Substitutions in a nanobody against a PadR family regulator

The target is a PadR family transcriptional regulator from a Gemmatimonadota bacterium.

Target sequence: MVTSSPSSGRGESRMPKESLGEFEALVLLAALRLGHEAYGLLIAEEIKAIAGRATARASVYVTLRRLEKKGLITTRHEKPEDAPNGKPRRFVQVEPEAVVLVGESRRALQRMWSGIEDVLGDA

Starting nanobody, numbered sequentially along its chain: DVQLQESGGGLVQAGGSLRLSCAASGSISDLDLIGWWRQAPGKEREFVARIRSTGKVLLADSVKGRFTISIDSAENTLALQMNRLKPEDTAVYYCFALNGNEYWGQGTQVTVSS

Backbone model:
Amino acid sequence: MVTSSPSSGRGESRMPKESLGEFEALVLLAALRLGHEAYGLLIAEEIKAIAGRATARASVYVTLRRLEKKGLITTRHEKPEDAPNGKPRRFVQVEPEAVVLVGESRRALQRMWSGIEDVLGDA
Amino acid sequence: DVQLQESGGGLVQAGGSLRLSCAASGSISDLDLIGWWRQAPGKEREFVARIRSTGKVLLADSVKGRFTISIDSAENTLALQMNRLKPEDTAVYYCFALNGNEYWGQGTQVTVSS
């Protein structure tokens, strides 16, 4: 026996807003820092250089695919004639929704950080 | 197919200065970035500095205020000016570039004596 209740006026079947994984946030931040010419190898190097985090190219590519499936990035393939090594690059564009999510993640962490700076070694 | 050749390494006393150069085959302006990494004995290679094709510079926190990175367009060389050197700066310094692929120089030794 099944009972159904109509959802009231806010009742889209939308999932709750997803949060970003830590590495997803790093990849998005690296892409934002790099601008319109970001691609996987360059993203991996940016994370290594700034965050000091050992980063395999494969991990970045898997994460980019996941972010694209979520609609948080789009990609554009370089035309073969423009490729410097004859190997077209896959350029990444961060979508506005991803920028919002990164900002929310940062603010949430900042609120949690407040008041424990001495324990964390920031004092 | 970018070839990178470092020069300018050597022995210098703490507090001294040294200037490294990196010559590239082909135009540096066509690279996505070019920069420097270093490796001290028994340590992992670590980032030092880089310039993007846009001209944007990034320096590691450990060298900010002491090192300056620049491109000489006329000579098609990358330079790293290293001032107020410390024994901790002792390492092999590698020129590094990206252009769809990674490219590395052979390295130049910098030794800072106390």

All structures and binding outcomes here are computed predictions, and none has been measured in an assay.

Trial 1. What is the verdict on G100S+N101D, in the binder's CDR3?

Prediction: beneficial. In the starting design, G100 makes a backbone hydrogen bond to the target's Y39, and N101 only grazes the target's L41 and N85. Afterwards both positions engage K87, in a target loop: S100 rests against it and hydrogen-bonds to its backbone, while D101 forms a salt bridge with it. The binder's framework W37 also gains contact with the target's E45. Pairing a small hydroxyl and a carboxylate with this lysine plausibly helps, though neither substitution can be credited alone. Both are carried forward, and this design becomes the baseline, the best so far.

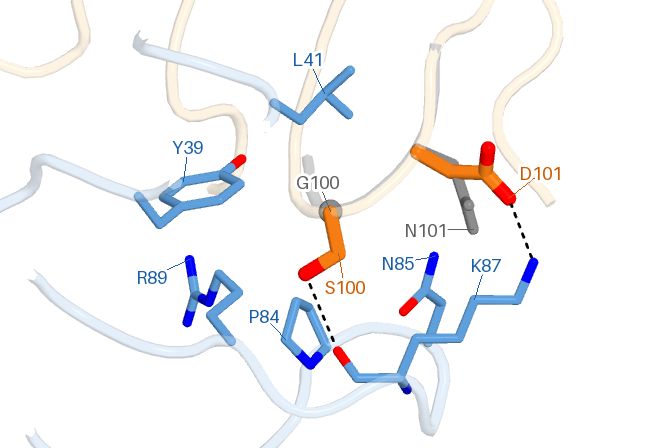
G100S+N101D near the target's Y39, N85 and K87, with old side chains in gray, new ones in orange and target residues in blue. The close-ups each come from a single predicted structure, whose polar contacts are dashed; a bond that most other predictions lack is treated as absent in the text.

Trial 2. Where does the R52D variant, changed in CDR2, land relative to the baseline?

Prediction: below it. The binder's R52 lies against the target's L34, hydrogen-bonds to the backbone of R33 and L34, and forms a salt bridge with the target's E37. D52 keeps no steady contact. Aspartate is probably too short to cover L34, and its charge is a poor match for E37. The baseline keeps R52.

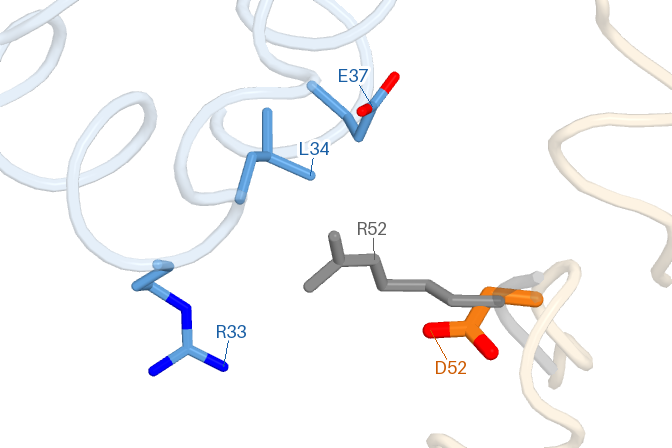
R52D beside the target's R33, L34 and E37.

Trial 3. Does L98I, in CDR3, reduce binding to the target?

Prediction: no, it increases it. Leucine and isoleucine both sit against L41, L42 and E45 on a target helix, so the partners are unchanged. The neighbouring binder residue N99 picks up a backbone hydrogen bond to the target's N85. Isoleucine branches closer to the backbone, which may steady CDR3 or fit the helix more snugly while preserving the hydrophobic contact. I98 joins the baseline.

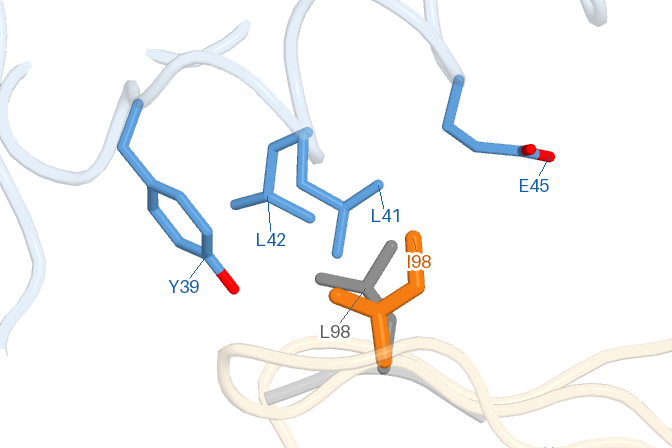
L98I with the target's Y39, L41, L42 and E45.

Trial 4. Is the N99Y variant, also changed in CDR3, a stronger binder?

Prediction: no, it binds about as well. N99 touches the target's loop residue P84 and makes a backbone hydrogen bond to N85. Y99 keeps the P84 contact but not the bond, and the binder's D101 no longer nestles against the target's K87. Aromatic rings often pair well with proline, but any such benefit may be cancelled by these losses. The substitution is not kept.

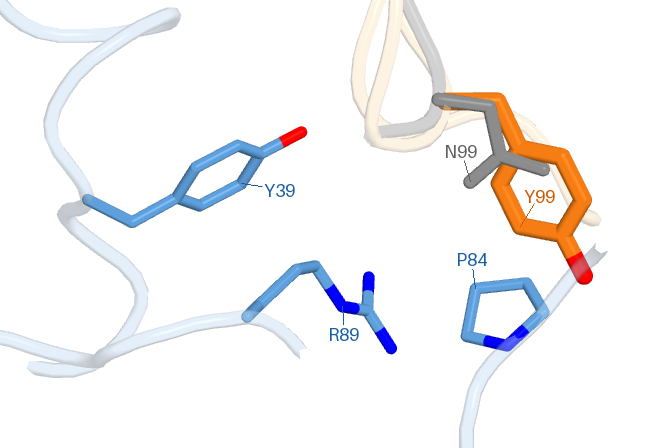
N99Y near the target's Y39, P84 and R89.

Trial 5. Suppose R52L is swapped into CDR2. Would that be an upgrade for binding?

Prediction: no, more of a wash. Leucine gives up the arginine's hydrogen bonds to the backbone of the target's R33 and L34, but still leans on L34. Set beside R52D, this suggests that position 52 can do without positive charge and polar bonds, provided it has enough hydrocarbon to cover L34. The baseline is unchanged.

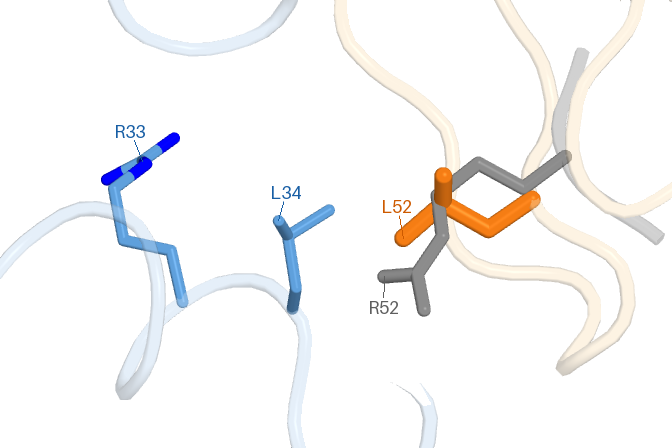
R52L beside the target's R33 and L34.

Trial 6. Is complex formation favoured or disfavoured by E102Y, in CDR3?

Prediction: neither, it is essentially unaffected. The binder's E102 touches the target's L41 and forms a salt bridge with K48, but sits near the like-charged E45. Y102 lies across L41 and E45 and hydrogen-bonds to E45 and K48, while the binder's R52 loses its bond to the backbone of the target's R33. Removing a repulsion at the price of a salt bridge seems to be an even trade. E102 stays.

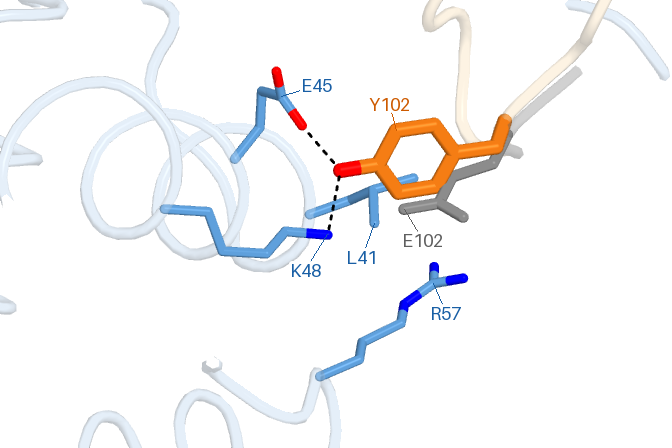
E102Y among the target's L41, E45, K48 and R57.

Trial 7. What is the verdict on F96M+E102D, both in CDR3?

Prediction: neutral. The ring of F96 rests on the target's E45, which M96 hardly reaches. The shorter acid at 102 leaves L41, E45 and K48 and forms a salt bridge with the target's R57 instead. The binder's D101 also loses its close fit against the target's K87. Relief from the repulsion with E45 may offset the lost packing, but the separate effects are unknown. Neither substitution is kept.

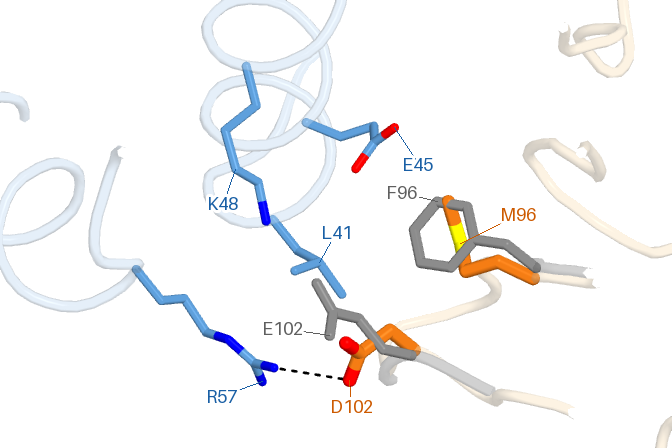
F96M+E102D with the target's L41, E45, K48 and R57.

Trial 8. Where does D32E+D101F, spanning CDR1 and CDR3, land relative to the baseline?

Prediction: below it. E32 does what D32 did, hydrogen-bonding to the target's Y39, touching Y39 and L42, and forming a salt bridge with R89. F101 lies against the target's N85 and K87 but cannot replace the aspartate's salt bridge to K87. Other contacts go too: binder S100 to the target's K87 backbone, binder N99 to P84, and binder R52 to the R33 backbone. Losing the charge at 101 and loosening the hold on the target loop is the likelier cause, although D101F is not tested alone. Both aspartates stay.

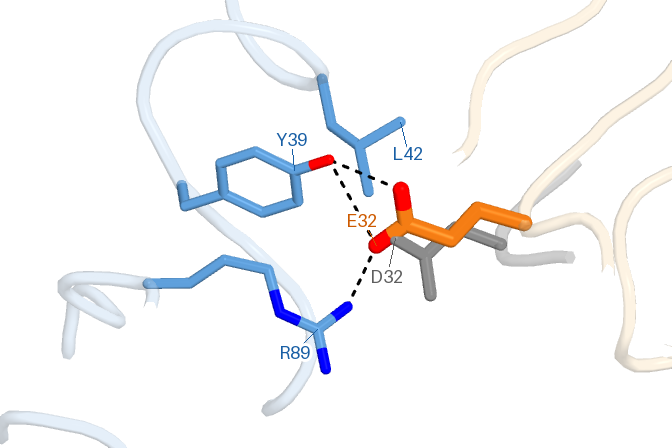
D32E with the target's Y39, L42 and R89.

Trial 9. Does R52L+N99L, spanning CDR2 and CDR3, reduce binding?

Prediction: no, it increases it. L52 keeps the contact with the target's L34, and L99 keeps the one with P84, while the hydrogen bonds at both positions disappear. The binder's D101 gains a salt bridge with the target's R57 but fits less closely against K87, and the binder's E102 loses its salt bridge with K48.

Because R52L alone is neutral on this same baseline, the gain appears to come from N99L or from the two together. Leucine may suit the nonpolar ring of P84 better than asparagine does, without the bulk of the tyrosine in trial 4. Both substitutions enter the baseline.

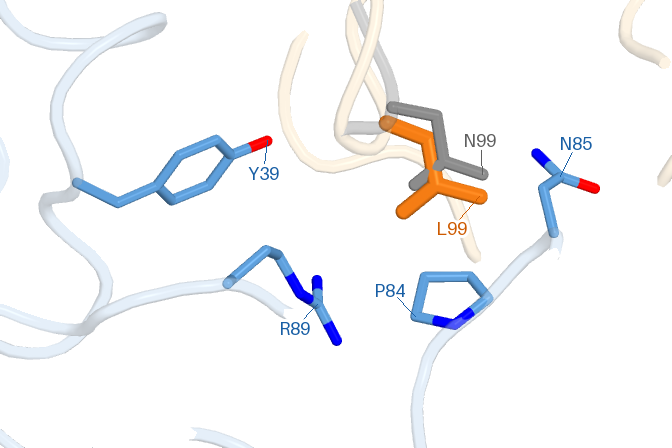
N99L near the target's Y39, P84, N85 and R89.

Trial 10. Is the D30S variant, changed in CDR1, a stronger binder?

Prediction: no, it binds about equally well. Neither aspartate nor serine at 30 has a steady contact with the target, so the lost charge probably has no partner to miss. D30 stays.

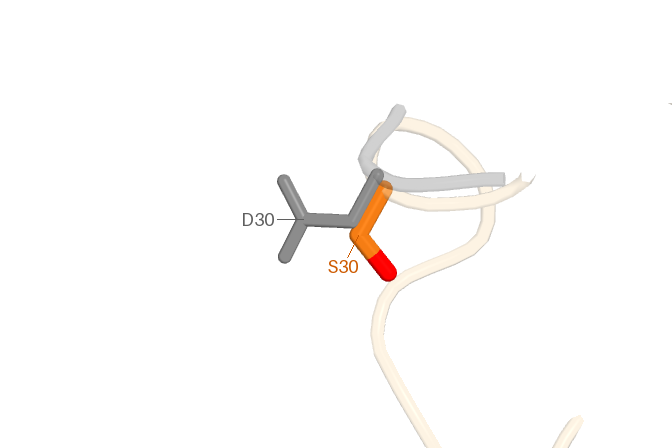
D30S, with no target residue close enough to be drawn.

Trial 11. Suppose L58Q is introduced in CDR2. Would that be an upgrade for binding?

Prediction: no, a downgrade. The binder's L58 sits against I50 on a target helix. Q58 still touches I50 and adds a hydrogen bond to the target's R33. Elsewhere, binder K56 bonds to the R33 backbone, binder W37 meets the target's A49, and binder E102 regains its salt bridge with K48. These added contacts do not explain the decline. One possibility is that a polar amide pays a cost for shedding water beside the hydrophobic I50. L58 stays.

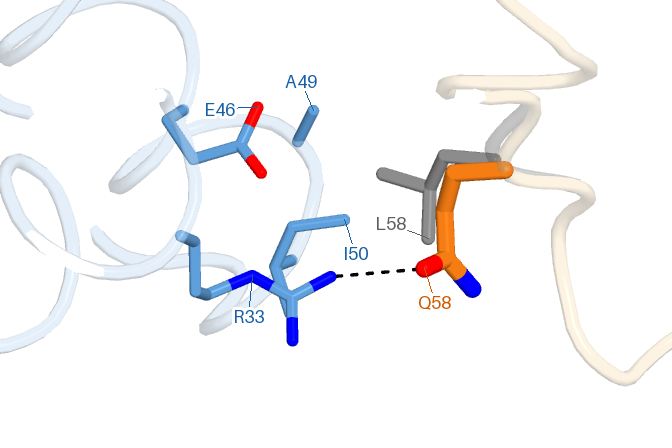
L58Q among the target's R33, E46, A49 and I50.

Trial 12. Is complex formation favoured or disfavoured by L52Y+I98F, spanning CDR2 and CDR3?

Prediction: strongly disfavoured. Locally, both rings gain partners. Y52 keeps the target's L34 and reaches E46, with which it forms a hydrogen bond, while F98 adds Y39 to the L41, L42 and E45 that isoleucine touches. The binder's W37 also meets the target's A49, and its R50 pairs with E45.

However, the binder's S100 loses its hold on the target's K87, D101 loses its salt bridge to that lysine, and binder K56 comes near the like-charged target R33. The extra bulk may shift the binder and pull CDR3 off the target loop. Neither substitution is isolated, and neither is kept.

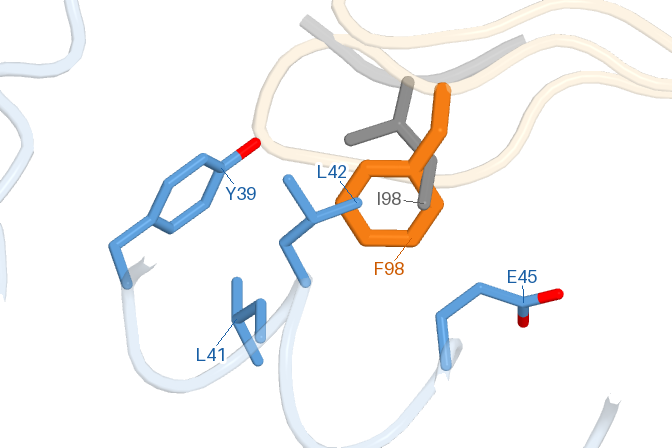
I98F with the target's Y39, L41, L42 and E45.

Trial 13. What is the verdict on D30S+L58A, spanning CDR1 and CDR2?

Prediction: neutral. Position 30 again makes no steady contact, and A58 only brushes the target's I50, where leucine sits firmly. Since D30S is neutral alone, trimming the leucine appears to cost little. The decline with L58Q therefore more likely reflects something glutamine brings, such as its polarity, than the absence of leucine. The baseline stands.

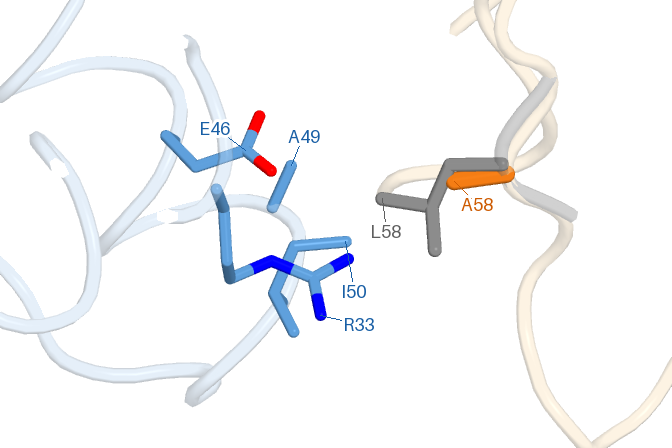
L58A with the target's R33, E46, A49 and I50.

Trial 14. Where does the V57I variant, changed in CDR2, land relative to the baseline?

Prediction: on par. The binder's position 57 has no steady target contact with either side chain, so the extra carbon presumably finds nothing on the target to cover. V57 stays.

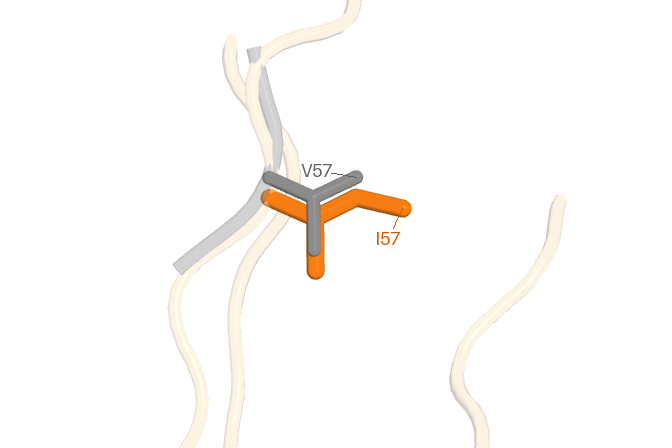
V57I, with no target residue near enough to be drawn.

Trial 15. Does R50S, in CDR2, reduce binding?

Prediction: yes, it reduces it. The binder's R50 forms a salt bridge with E46 on a target helix, though it also lies near the like-charged target R33. Serine is short and uncharged, and makes no steady contact. The salt bridge seems to be worth more than the repulsion costs. R50 stays.

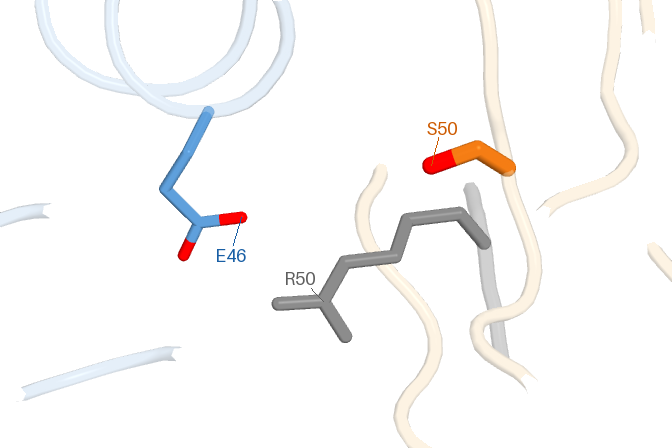
R50S beside the target's E46.

Trial 16. Is the S29H variant, changed in CDR1, a stronger binder?

Prediction: no, binding is much the same. Neither serine nor histidine makes a lasting contact with the target, which suggests that position 29 lies outside the interface. S29 stays.

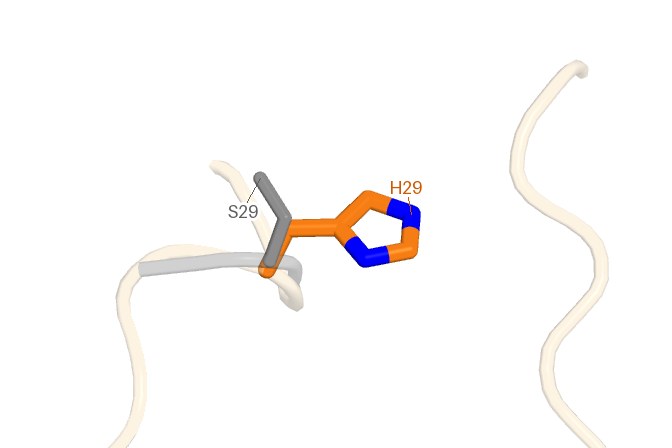
S29H, with no target residue close enough to be drawn.

The best design overall is the baseline from trial 9, carrying R52L+L98I+N99L+G100S+N101D. It is predicted to bind far better than the starting nanobody, and its interface is modelled with confidence.

Final sequence: DVQLQESGGGLVQAGGSLRLSCAASGSISDLDLIGWWRQAPGKEREFVARILSTGKVLLADSVKGRFTISIDSAENTLALQMNRLKPEDTAVYYCFAILSDEYWGQGTQVTVSS

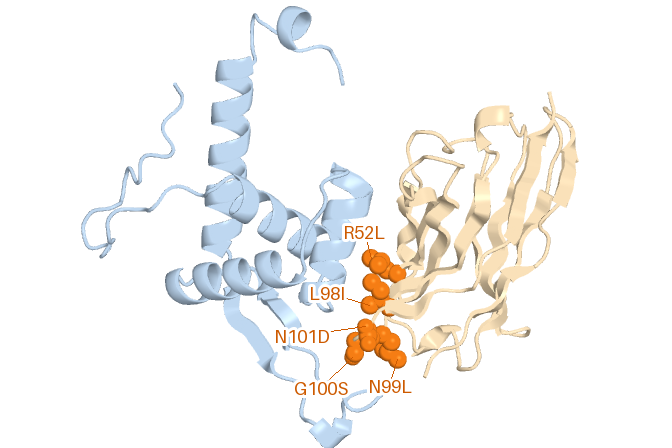
The whole final complex, with the target in pale blue, the binder in pale orange and the side chains that differ from the start as orange spheres.

What does this target want from a binder? The predictions favour a CDR3 that spans the target's L41, L42 and E45 helix and its P84 to K87 loop. Binder position 98 does best with isoleucine against the helix, and 99 with leucine against P84, in a design that also has L52. A small polar residue at 100 and an acid at 101 hold the target's K87, with the acid also reaching R57.

In CDR2, the predictions favour arginine at 50 for the target's E46, a side chain at 52 that covers L34, such as leucine, and a nonpolar residue at 58 beside the target's I50. In CDR1, an acid at 32 meets the target's Y39 and R89. Binder L33, W37, F47 and Y103 contact the target's L42, K48, A49 and N85 respectively, but their preferences are untested. Binder positions 29, 30, 57, 96 and 102 tolerate the substitutions tried, without predicted gain.

The predictions argue against aspartate at 52, glutamine at 58, giving up the arginine at 50, and the pairs D32E+D101F and L52Y+I98F. Both pairs bring in aromatic bulk and break the polar links to the target's K87, and keeping those links appears to matter more than adding contacts elsewhere.